# Mutating a minibinder against Cyclin-B2-2

The surface this binder covers on Cyclin-B2-2, a viral protein, is a patchwork of helices and loops. A tryptophan, a phenylalanine and an isoleucine offer nonpolar footholds, surrounded by several acidic side chains and a lysine. The binder, 76 residues long, lays three strands across it.

Target sequence: MSLLYCELLGDETSKAGFCNKNYPIWELLKKDKKWTPKKEKIINNNVQNNSQNIFIYRANVIKWLFKIRYLPQLMKISNASIYNTIEIIDMFLASNFVHKSQIKLLAMGALVISSKFYDDNPLEPLHIFNICNDYPISDIIEAEQELLDFLDWQISIITPYTYISNLDTTDDIREVALIIYEKFSMKKSFLDQNPANIAIVCIFFAYRLLGELSDTDYNQAFIAISMPNNSANEWFKNILVK

Starting binder: GEEERRALERFAEEAEEEAREEVGDEDADAEVENYRIYRRGPYTLFVLAVKVEYRAPGGRRLEREIRRARRARLRR

In the starting model, the binder's Tyr43 and Leu45 rest on the target's Trp153, while its Val47 and Ala69 meet Phe117. Binder arginines supply the salt bridges and hydrogen bonds around them.

All structures and binding effects here are judged from computer predictions, with nothing measured. A script chooses the mutations, and each mutant is built on and compared with the current lead, the best design so far.

## R60Q and R68Q

Turning two arginines on the binder's third strand into glutamine weakens predicted binding. Arg60 forms a salt bridge with the target's Asp168, which neutral glutamine cannot do, while Arg68 only grazes Phe117. The lost charge pair is a plausible cause, but the mutant has no reliable pose to inspect.

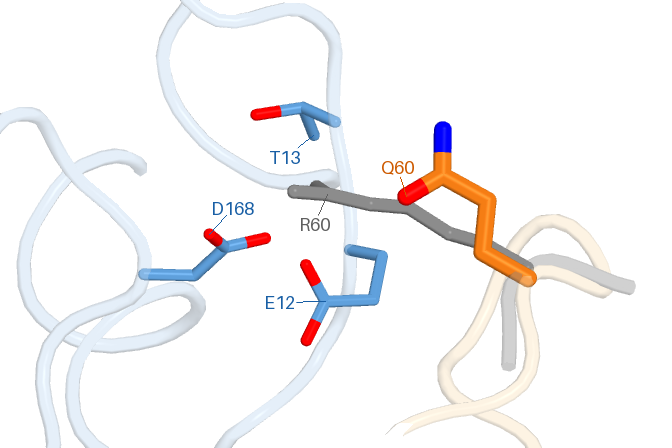
R60Q overlaid on the earlier pose, with the old side chain gray, the new one orange and target residues Glu12, Thr13 and Asp168 blue. Only one of the repeated predictions is pictured each time, with dashes for its possible hydrogen bonds; only those that persist from model to model count as bonds in the text.

## R40K and R67Y

With R40K on the first strand and R67Y on the third, the mutant ranks lower. The prediction cannot place it with confidence. Lysine keeps the charge that lets Arg40 pair with the target's Glu144. Tyrosine, however, cannot reproduce Arg67's salt bridge to Asp120. Either mutation could be responsible.

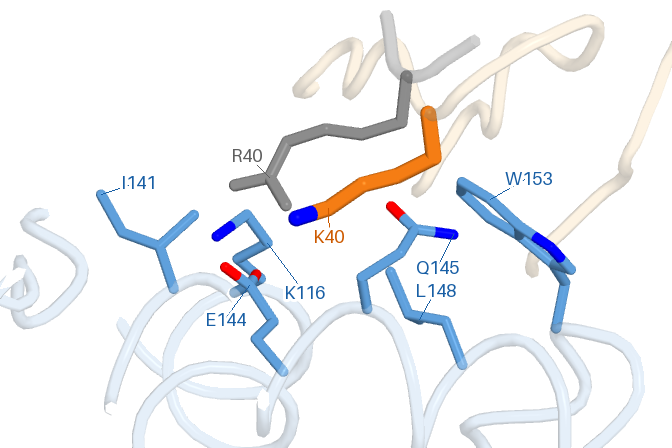
R40K overlaid on the earlier pose, near target residues Lys116, Glu144 and Trp153.

## R67I and R71Y

The modelled interface deteriorates when R67I and R71Y are combined, and no dependable pose emerges. In the current lead, these third-strand arginines pair with the target's Asp120 and Asp152 while lying against Phe117 and Trp153, respectively. Isoleucine and tyrosine could offer packing, but neither supplies a positive charge.

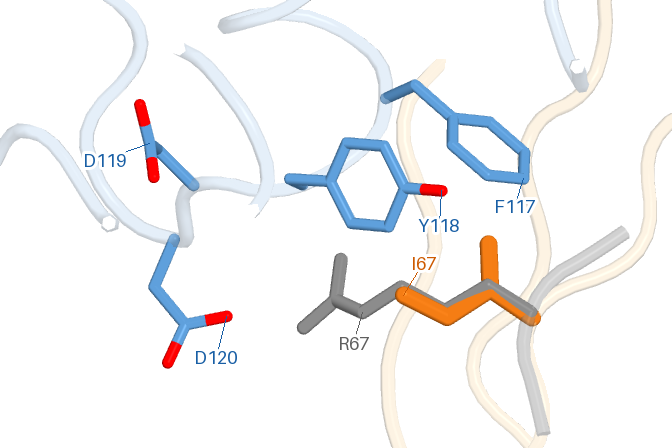
R67I overlaid on the earlier pose, beside target residues Phe117 through Asp120.

## L45Y and P57T

L45Y with P57T comes out behind in the prediction. Leu45, on the second strand, sits against the target's Trp153, whereas Pro57 is in a loop with no consistent target contact. Tyrosine might crowd the tryptophan, or losing proline might loosen the loop. The pose is too uncertain to tell.

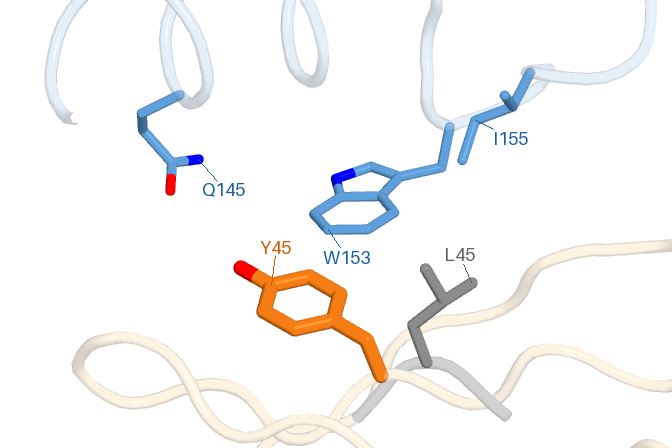
L45Y with target residues Gln145, Trp153 and Ile155.

## R36E and R60E

Predicted affinity falls with the two charge reversals R36E and R60E. First-strand Arg36 hydrogen-bonds to the backbone of the target's Asp119 and Asp120, and Arg60 pairs with Asp168. Glutamates would bring negative charge to both acidic spots, so repulsion is a reasonable guess, though the mutant finds no convincing placement.

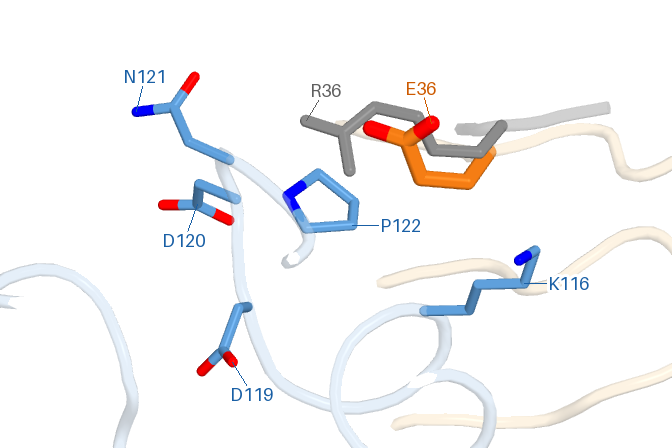
R36E overlaid on the earlier pose, near target residues Asp119, Asp120 and Pro122.

## E53R and R67Y

Pairing E53R with R67Y leaves the ranking about the same, and the starting design remains the current lead. Second-strand position 53 has no steady target contact as either residue. Arg67 hydrogen-bonds to the backbone of the target's Phe117 and pairs with Asp120, but Tyr67 lies against Phe236 and Val241 in a different pose. The tie therefore says little about tyrosine at the original site.

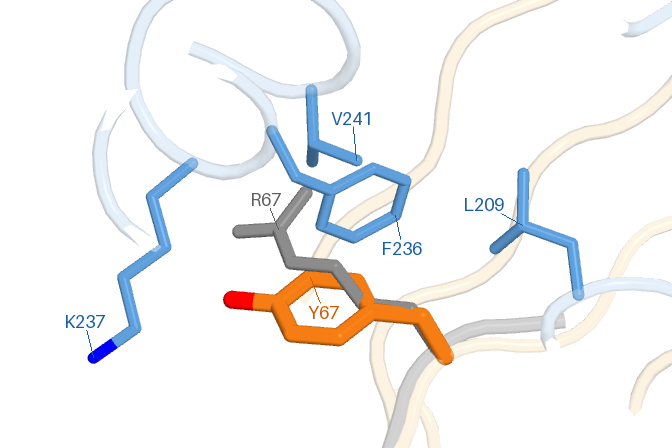
R67Y with the old binder overlaid on the new pose, near target residues Phe236 and Val241.

## L45A and R60N

Predicted binding is weaker for L45A plus R60N, with no trustworthy pose. Alanine removes most of the side chain that meets the target's Trp153, and asparagine gives up the salt bridge to Asp168. Either loss could matter.

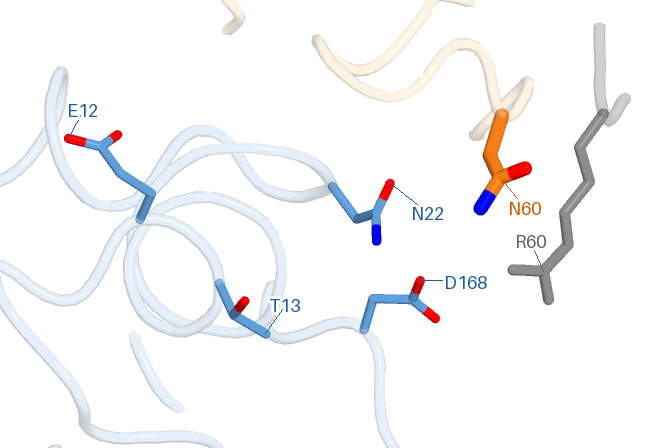
R60N with target residues Glu12, Thr13, Asn22 and Asp168.

## A69I

On its own, A69I ranks lower. The binder's Ala69, on the third strand, tucks its methyl group against the target's Phe117 and Ile155. Isoleucine is more hydrophobic, but its branched side chain probably needs more room than this spot offers. That remains an inference, since the mutant's position on the target is unresolved.

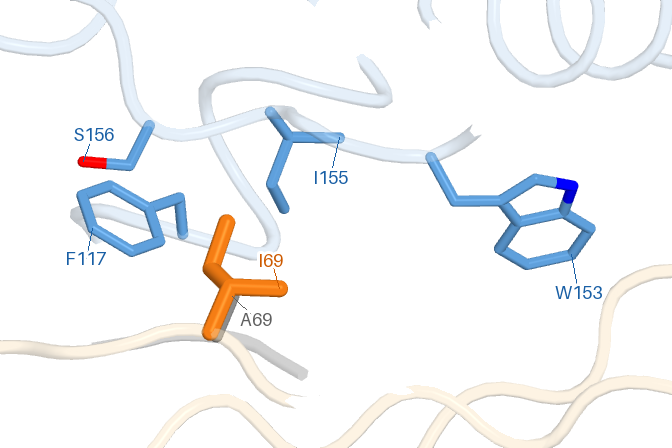
A69I overlaid on the earlier pose, among target residues Phe117, Trp153 and Ile155.

## R60Q and R64L

Combining R60Q with R64L lowers predicted affinity and leaves the pose in doubt. Glutamine again removes the charge facing the target's Asp168. Arg64, also on the third strand, touches and hydrogen-bonds to Asn166, a bond leucine's side chain cannot make.

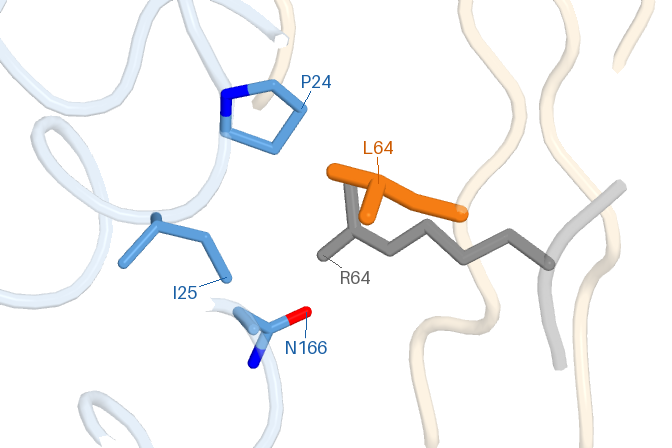
R64L with target residues Pro24, Ile25 and Asn166.

## A56S and R67E

The mutant carrying A56S and R67E comes out behind, without a credible modelled pose. Ala56, on the second strand, makes no regular contact with the target. Suspicion falls more naturally on Glu67, which would confront the target's Asp120 with a like charge, although the two effects cannot be separated.

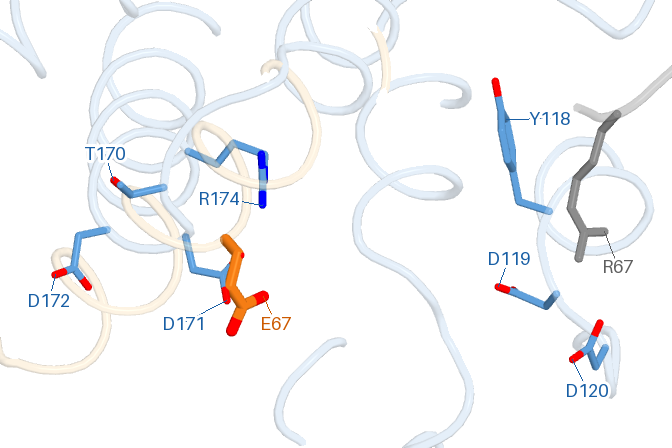
R67E overlaid on the earlier pose, with target residues including Tyr118, Asp119 and Asp120.

## N34H and R40K

Predicted binding is essentially unchanged by N34H and R40K, so neither is kept. First-strand position 34 merely brushes the target's Asp120 as either residue. Arg40 touches Trp153 and pairs with Glu144, but also sits near the positively charged Lys116. Lys40 keeps the salt bridge and the tryptophan contact, and adds packing against Glu144, Gln145 and Leu148, with no evident net benefit.

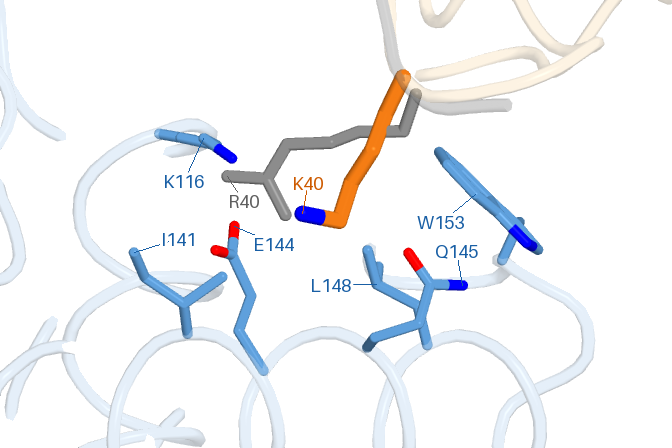
R40K among target residues Lys116, Glu144, Gln145, Leu148 and Trp153.

## Y43L and R64Y

With Y43L and R64Y, the modelled interface deteriorates. Leucine removes the second-strand aromatic ring that rests on the target's Trp153, and tyrosine puts a rigid ring where flexible Arg64 reaches Asn166. No pose is firm enough to show which matters.

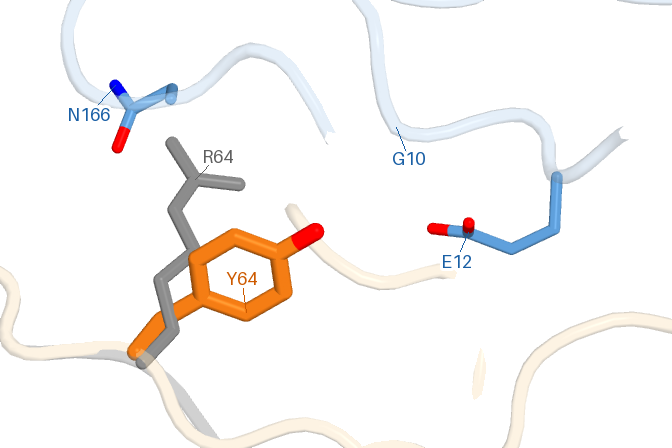
R64Y overlaid on the earlier pose, near target residues Gly10, Glu12 and Asn166.

## R40L

R40L alone strengthens predicted binding and becomes the current lead. Leucine keeps the contact with the target's Trp153, while giving up both the salt bridge to Glu144 and the positive charge near Lys116. The pose shifts: the binder's Leu45 gains contact with Ile155, and its Arg36 leaves Pro122.

A salt bridge is evidently not always worth keeping. This partly nonpolar spot beside a lysine seems to prefer a neutral side chain, which would also fit the lack of gain in the mutants carrying Lys40.

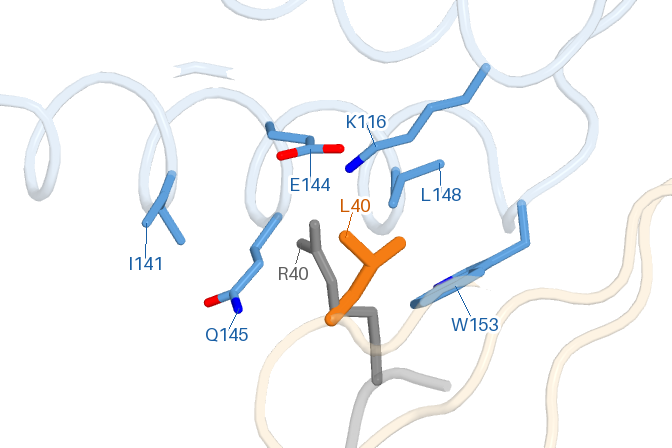
R40L among target residues Lys116, Glu144, Leu148 and Trp153.

## L40Y and E53R

Predicted affinity rises sharply with L40Y and E53R, and both pass into the current lead. Where Leu40 touches only the target's Trp153, Tyr40 also lies against Glu144 and Leu148 and hydrogen-bonds to both Lys116 and Glu144. The binder's Leu45 loses its Ile155 contact.

Tyrosine's hydroxyl can both donate and accept hydrogen bonds, so it can serve two oppositely charged neighbors without bringing a charge of its own. That makes it the likelier source of the gain. Arg53 has no steady target contact, but an indirect contribution cannot be excluded.

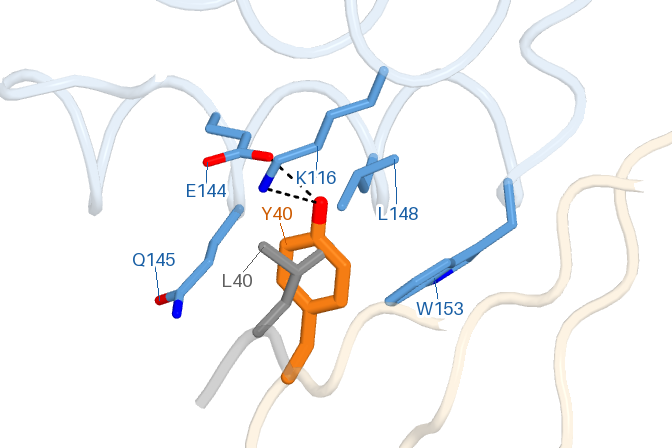
L40Y with target residues Lys116, Glu144, Gln145, Leu148 and Trp153.

## Y43H and L62R

The modelled interface improves with Y43H and L62R, making this mutant the current lead. His43 keeps a flat ring against the target's Trp153, as tyrosine does. On the third strand, Leu62 has no lasting target contact, whereas Arg62 reaches Asp168 and forms a salt bridge alongside the binder's Arg60. The added charge pair offers an explanation, though neither mutation is tested alone.

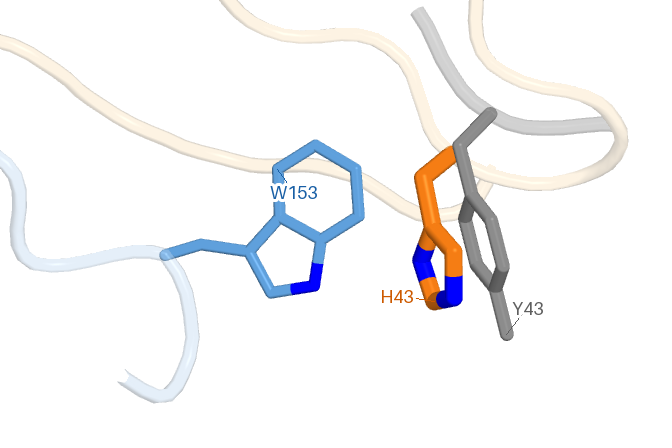
Y43H beside the target's Trp153.

## E17R and L74F

Adding E17R and L74F makes no real difference to the ranking, and the current lead stands. Position 17 is in the binder's first helix and position 74 in a loop. Neither engages the target consistently before or after, which fits the neutral result.

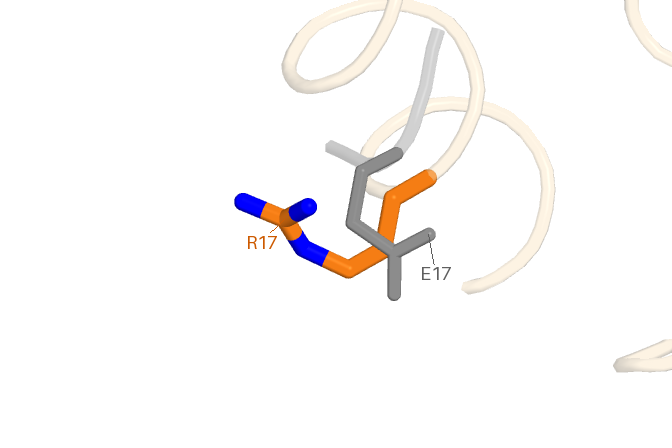
E17R, with no target residue close enough to draw.

## R67Y

With R67Y as the only change, predicted binding is far weaker, and the mutation is dropped. Tyr67 still lies against the target's Phe117 and Tyr118, but Arg67's hydrogen bonds to their backbones and its salt bridge to Asp120 disappear. The binder's Arg36 also trades its backbone bond to Asp120 for bonds to Lys116 and Phe117, and its Pro57 picks up a contact with Glu27.

Packing alone appears insufficient at this site. The earlier tie involving Tyr67 came with a second mutation and a different pose.

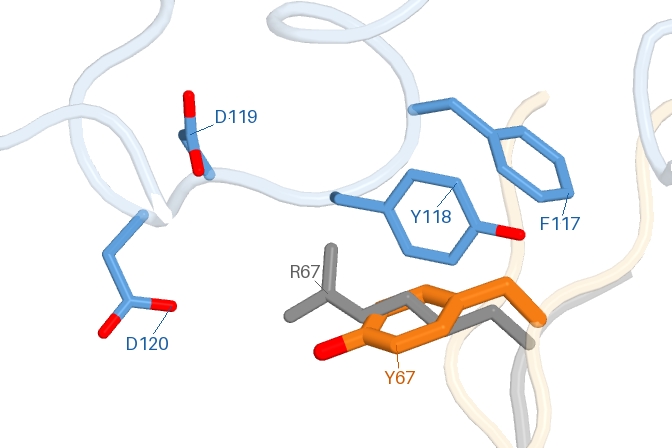
R67Y beside target residues Phe117, Tyr118, Asp119 and Asp120.

## The overall best design

The best design carries R40Y, Y43H, E53R and L62R. It ranks far higher than the start, and its interface is predicted with confidence.

Final binder: GEEERRALERFAEEAEEEAREEVGDEDADAEVENYRIYRYGPHTLFVLAVKVRYRAPGGRRREREIRRARRARLRR

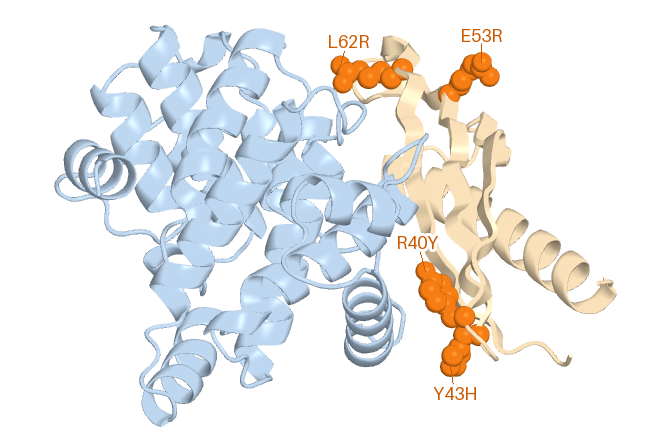
The final complex, with the target pale blue, the binder pale orange and side chains that differ from the start as orange spheres.

## What this target wants

The predictions favor nonpolar and aromatic contacts at the center. The binder's Tyr40, His43 and Leu45 gather on the target's Trp153, its Val47 and Ala69 cover Phe117, and its Tyr38 rests on Lys116. Position 40 does best with a neutral side chain, especially one that can both pack and hydrogen-bond to Lys116 and Glu144. Position 69 appears to need a small one.

Around that center, the models favor arginines: binder positions 36 and 67 for Asp120 and the nearby backbone, 60 and 62 for Asp168, 64 for Asn166, and 71 for Asp152. The case is clearest for Arg67, since the others change only in paired mutations.

The predictions argue against positive charge at binder position 40, extra bulk at 69, acidic residues facing the target's aspartates, and trading Arg67's polar bonds for packing alone.